# Reviewing a helical minibinder against a Streptomyces HxlR family regulator

The target, an HxlR family transcriptional regulator from Streptomyces: MASRRTQDTNVCGVTAAISVIDGKWKTWLLWLLESGPRRPGELRRELPGISEKVLSQALREMVEDGLVHREAHDVLPPKTVYSLTDSGRELSGLLGPLSDWGHRRLDRLAEARTAS

The starting binder, 93 residues long: SREEIRRIRDELIENHPQFTEAIMYYAMMVMRLRLAMRRARAQGEDETEEVRVNRMRARRGLRYGRRLAEEIGDERKRREFRRGLERLRRFMQ

The site centers on the target's Trp28, Trp31 and Leu32, which face helix 2 of the binder. Binder helix 1 meets the target's Arg45, Glu46 and the loop carrying Pro48, while binder helix 3 follows the target helix that bears Asp100, His103 and Asp107. All structures and outcomes here are computed, and none is measured. Each round applies its mutations to the running best.

## The tryptophan patch and its borders

Round 1 pairs M24K with R60Q. The binder's Met24 rests against the target's Trp28 and Pro48. Its Arg60 forms a salt bridge with Asp100 and leans on His103, close to the target's like-charged Arg104. Our calculations indicate that the pair strongly disfavors complex formation. The variant has no reliable placement on the target. Putting lysine's charge against a nonpolar surface is a plausible cause, although the two mutations cannot be separated.

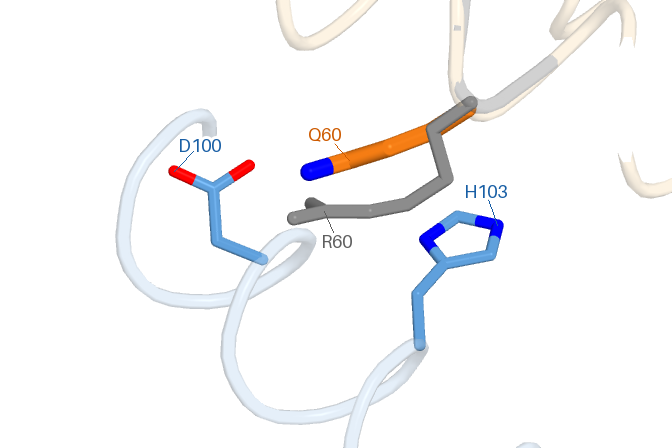
R60Q near the target's Asp100 and His103, overlaid on the earlier pose, with the old side chain gray, the new one orange and target residues blue. Here and below, any dashes link polar atoms that lie close in one sampled model; a bond that most other predictions lack is treated as absent in the text.

Round 2 changes only the binder's Arg60, with R60N, again replacing the partner of Asp100 and His103. This binder should bind more avidly than the running best, and it takes that place. Asn60 keeps the His103 contact but loses the salt bridge, and the binder's Arg67 now reaches the target's Ala110. Relief from repulsion by Arg104 may outweigh the lost ion pair.

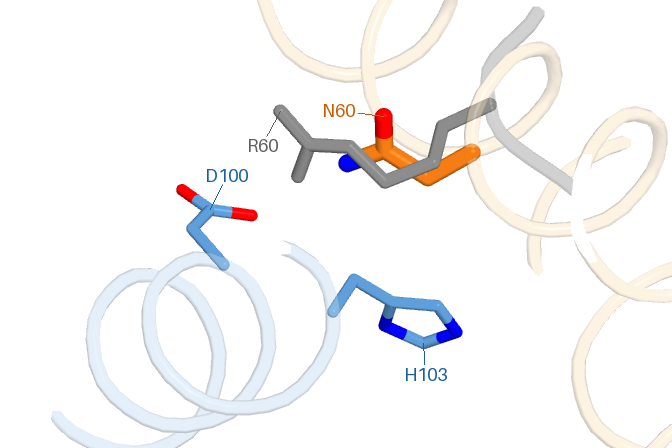
R60N with the target's Asp100 and His103.

Round 3 combines D10N and T20D. The binder's Asp10 only grazes the target's Pro48, and Thr20 has no lasting contact. Put simply, the pair is predicted to make the binder stick more tightly, and both mutations are carried forward. Asn10 still just brushes Pro48, while Asp20 forms a salt bridge with the target's Lys24. Either the new bridge or the removal of a charge at position 10 could contribute, and this round cannot apportion the gain.

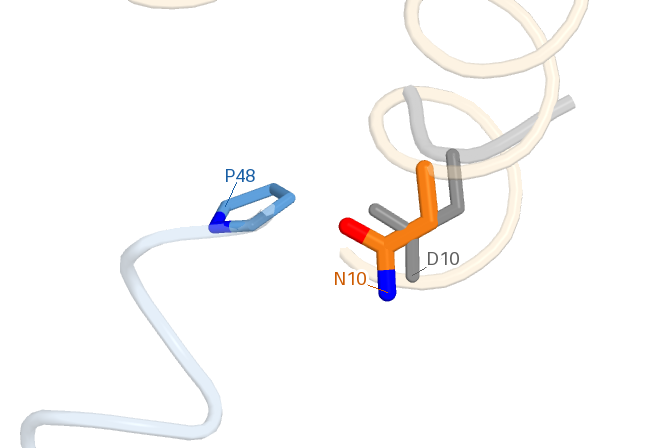
D10N beside the target's Pro48.

Round 4 tests R9K with R57G. The binder's Arg9 hydrogen-bonds to the backbone of the target's Arg45 and Glu46, lies against Glu46 and Pro48, and pairs with the Glu46 charge. Its Arg57 lies over Gly96 and Asp100, forming a salt bridge with the latter. With both mutations applied, predicted binding falls sharply. Lys9 retains only the bridge and backbone bond to Glu46, and Gly57 scarcely reaches Asp100. The binder's Asn10 picks up Arg45 and Pro48, and Arg6 settles against Glu46, but these apparently cannot make up for the two arginines.

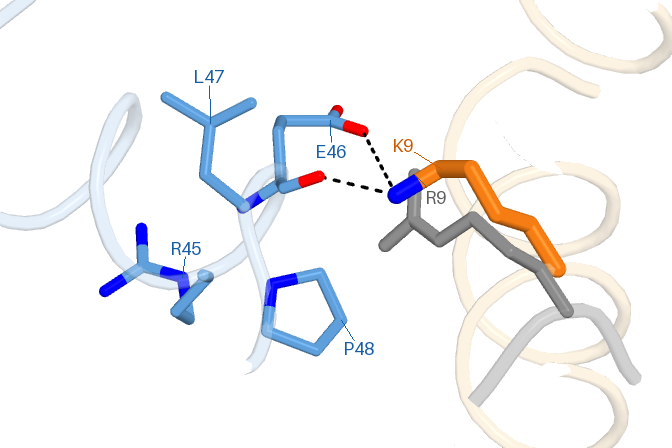
R9K with the target's Arg45, Glu46, Leu47 and Pro48.

Round 5 makes M24F, replacing the binder methionine that contacts the target's Trp28 and Pro48. The mutation probably leaves the binder holding the target far less tightly. No dependable pose emerges. Phenylalanine is also hydrophobic, so the likely issue is shape: a rigid ring may not fit where a flexible chain does.

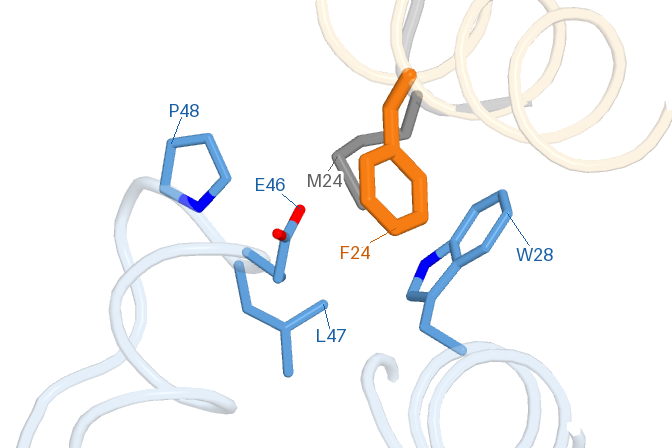
M24F overlaid on the earlier pose, with the target's Trp28, Glu46, Leu47 and Pro48.

## The Glu46 edge and the Trp31 to His103 surface

Round 6 introduces R6N where the binder's Arg6 forms a salt bridge with the target's Glu46. Predicted binding is about level with the running best, which stays in place. Asn6 hydrogen-bonds to the same glutamate, so a neutral polar partner seems sufficient here.

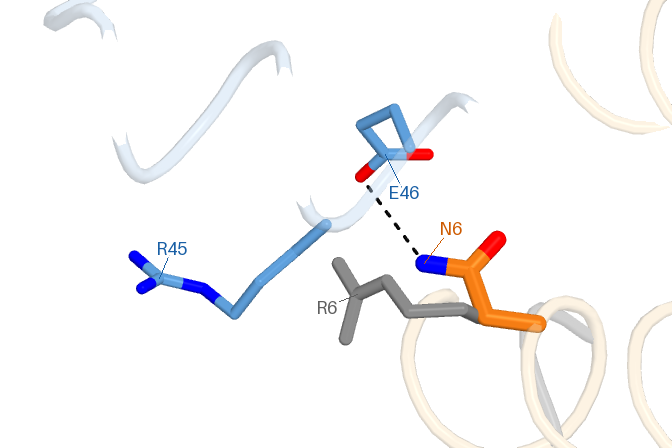
R6N with the target's Arg45 and Glu46.

Round 7 makes Y25H. The binder's Tyr25 touches the target's Trp28, Trp31, Ser99 and His103, and hydrogen-bonds to Ser99. The calculations indicate that this mutation heavily disfavors the complex. His25 keeps the three aromatic neighbors but loses Ser99 entirely, and a new contact from the binder's Leu35 to the target's Ser35 does not compensate. Tyrosine's longer reach and its hydroxyl probably both matter.

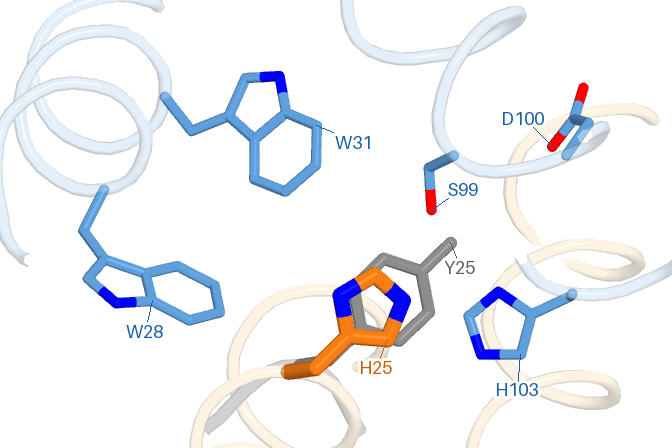
Y25H among the target's Trp28, Trp31, Ser99, Asp100 and His103.

Round 8 tries R2Y. The binder's Arg2 pairs with the target's Glu46 but also sits near the positive Arg38. The variant should bind about as avidly as the running best, and it is not kept. Tyr2 makes no persistent contact, while the binder's Arg6 and Met24 add contacts with Glu46 and Leu47, respectively. Losing an attraction and a repulsion together may roughly cancel out.

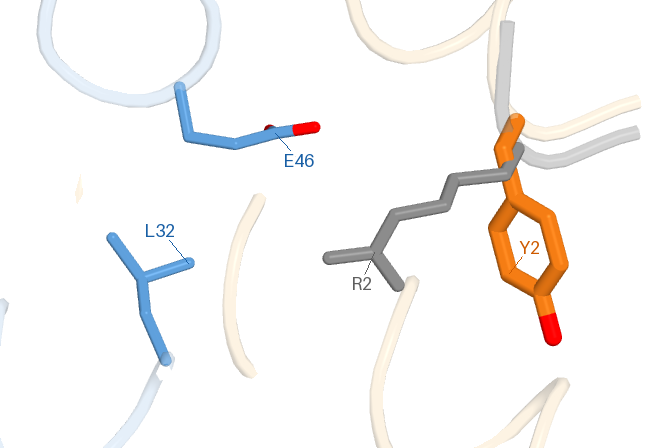
R2Y with the target's Leu32 and Glu46.

## The Asp100 helix and the Lys24 loop

Round 9 joins R57N and G61N in binder helix 3. Arg57 covers the target's Gly96 and pairs with Asp100, while Gly61 lightly touches His103. In short, the pair is expected to make the binder stick much less tightly. The complex cannot be modelled with confidence. Asn57 lacks the charge for the Asp100 bridge, and a side chain at position 61 might crowd His103; either could be responsible.

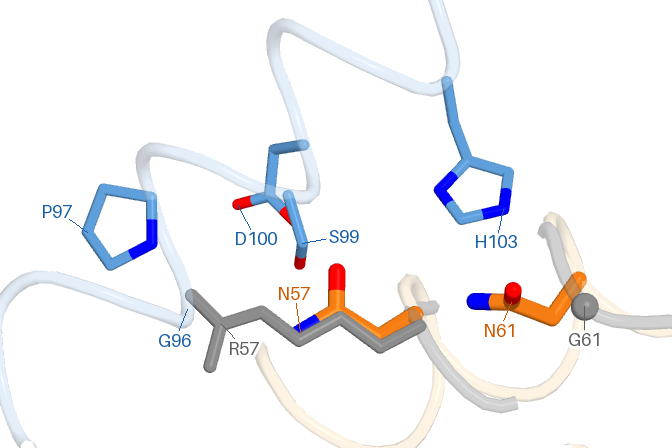
R57N and G61N overlaid on the earlier pose, with the target's Gly96, Pro97, Ser99, Asp100 and His103.

Round 10 applies R67Q to the binder arginine that pairs with the target's Asp107 and rests on Ala110. With this mutation, computed binding stays essentially flat, so the running best stands. Gln67 keeps the Ala110 contact and hydrogen-bonds to Asp107. A long polar side chain appears to serve without the charge.

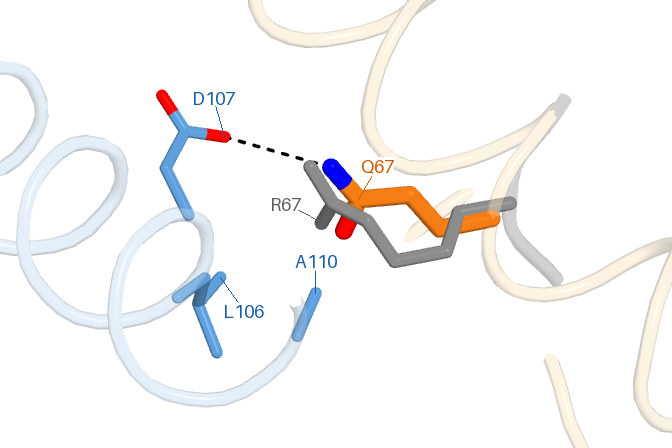
R67Q with the target's Leu106, Asp107 and Ala110.

Round 11 combines D20A and Q43E. The binder's Asp20 bridges to the target's Lys24, and Gln43 has no regular partner on the target. The pair probably leaves binding about as tight as before, and neither mutation is adopted. Neither new residue holds a target contact. Unless Glu43 somehow compensates, the Lys24 bridge is dispensable, which cautions against crediting it for the gain in round 3.

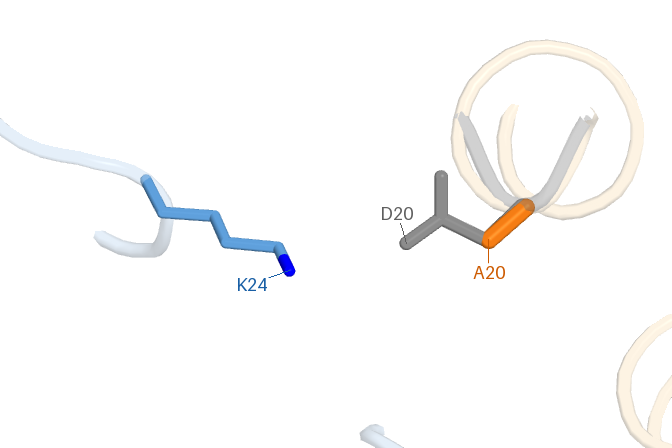
D20A opposite the target's Lys24.

## Across Trp31, Pro48 and Asp100

Round 12 tests M29E with N60V. The binder's Met29 lies against the target's Trp31, and Asn60 against His103. The prediction for this pair: binding far below the running best. Val60 still touches His103, but Glu29 leaves Trp31. The binder's Tyr25 also loses its Ser99 hydrogen bond, and Arg9 lets go of Arg45 and Pro48. A carboxylate is a poor substitute for methionine against a tryptophan face, though valine may share the blame.

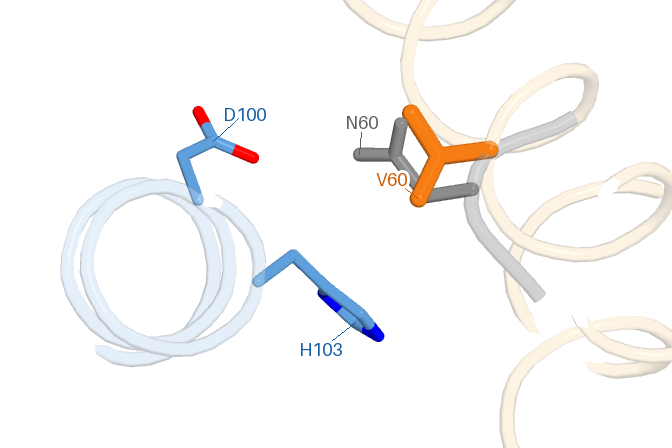
N60V with the target's Asp100 and His103.

Round 13 brings together R9L and I13F. The binder's Arg9 engages the target's Arg45 backbone, Glu46 and Pro48, and Ile13 also rests on Pro48. Our calculations indicate that the pair disfavors complex formation. Leu9 touches only Pro48, Phe13 covers Pro48 and Gly49, and the binder's Arg6 trades its Glu46 salt bridge for simple packing. The extra nonpolar contact seems not to repay the lost polar bonds.

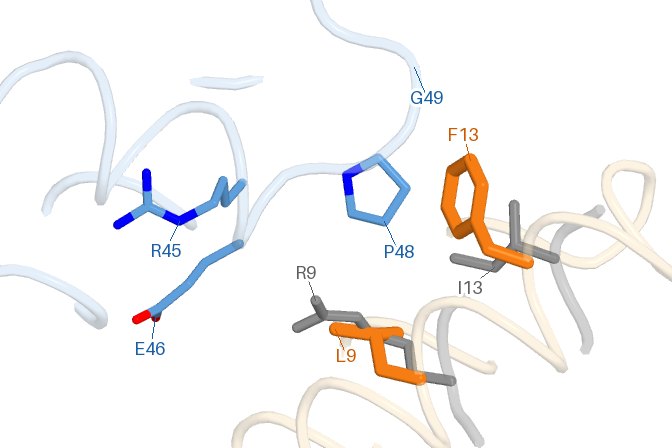
R9L and I13F with the target's Arg45, Glu46, Pro48 and Gly49.

Round 14 makes R57K alone, at the binder arginine that lies over the target's Gly96 and pairs with Asp100. This binder should bind much less avidly than the running best. Lys57 keeps the salt bridge and hydrogen-bonds to the Gly96 backbone, but no longer packs against either residue. The binder's Tyr25 also loses Ser99, and Asn60 loses His103. Charge alone is apparently not enough: arginine's broad, flat tip may help seat this side of the interface, consistent with the glycine and asparagine variants.

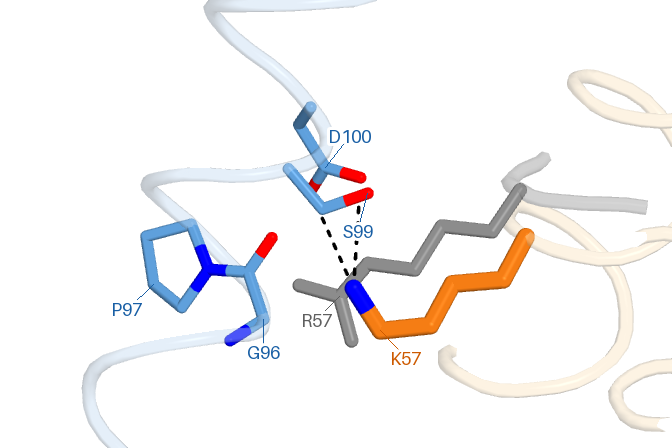
R57K with the target's Gly96, Pro97, Ser99 and Asp100.

Round 15 introduces R32V. The binder's Arg32 lies along the target's Trp31 and forms a salt bridge with Glu34. Put simply, the mutation is predicted to loosen the binder's hold greatly. No trustworthy pose is found. Valine is uncharged and probably too short to cover the tryptophan as arginine does.

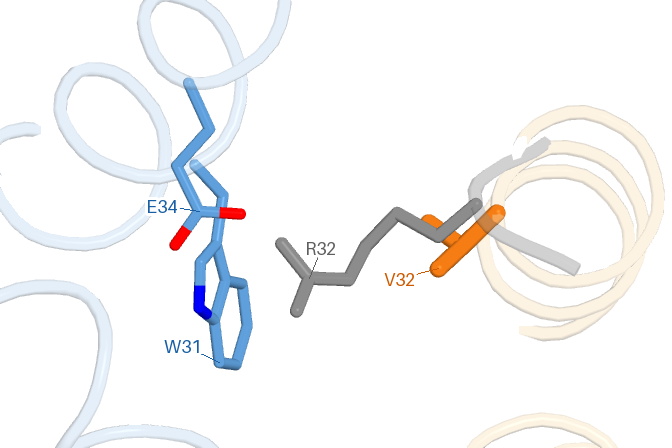
R32V overlaid on the earlier pose, with the target's Trp31 and Glu34.

Round 16 makes R32P, replacing the same binder contact with Trp31 and Glu34. If proline is placed here, binding is expected to drop steeply. The model again settles on no credible arrangement. Proline may distort helix 2, but since valine also fares badly, losing arginine's contacts could be explanation enough.

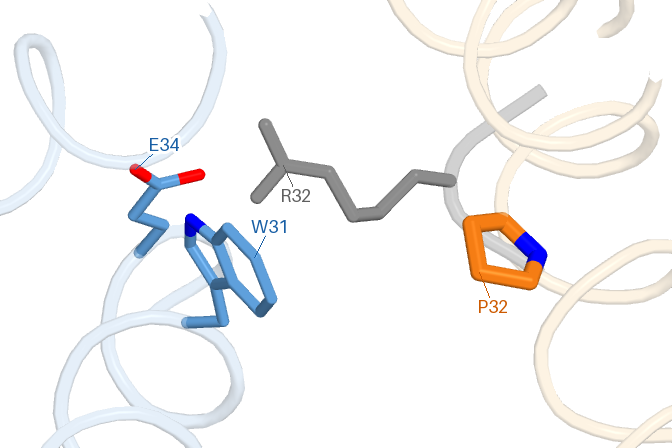
R32P overlaid on the earlier pose, with the target's Trp31 and Glu34.

## What this target wants

The overall best is the round 3 design, carrying D10N, T20D and R60N. It is predicted to bind far better than the start, with a confidently modelled interface.

Its sequence: SREEIRRIRNELIENHPQFDEAIMYYAMMVMRLRLAMRRARAQGEDETEEVRVNRMRARNGLRYGRRLAEEIGDERKRREFRRGLERLRRFMQ

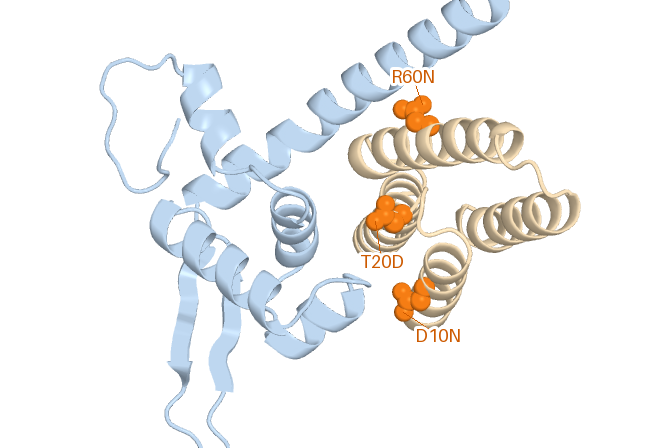
The whole final complex, with the target pale blue, the binder pale orange and side chains that differ from the start as orange spheres.

The predictions favor a closely fitted nonpolar center on binder helix 2: flexible methionine at 24 against the target's Trp28 and Pro48, and tyrosine at 25 reaching from the tryptophans to Ser99. The binder's Met28 and Met29 complete this surface, though Met28 is untested and Met29 changes only alongside another mutation.

Around that center, they favor arginines that both pack and pair: binder position 32 with Trp31 and Glu34, position 57 with Gly96 and Asp100 and, on evidence from paired mutations only, position 9 with the Arg45 to Pro48 segment. At binder position 60, facing His103, neutral asparagine is preferred to arginine. The salt bridges from binder positions 2, 6, 20 and 67 each look replaceable.

The changes the predictions argue against are phenylalanine at binder position 24, histidine at 25, short side chains at 32, even the conservative lysine at 57 and, less certainly, new charges against the target's tryptophans.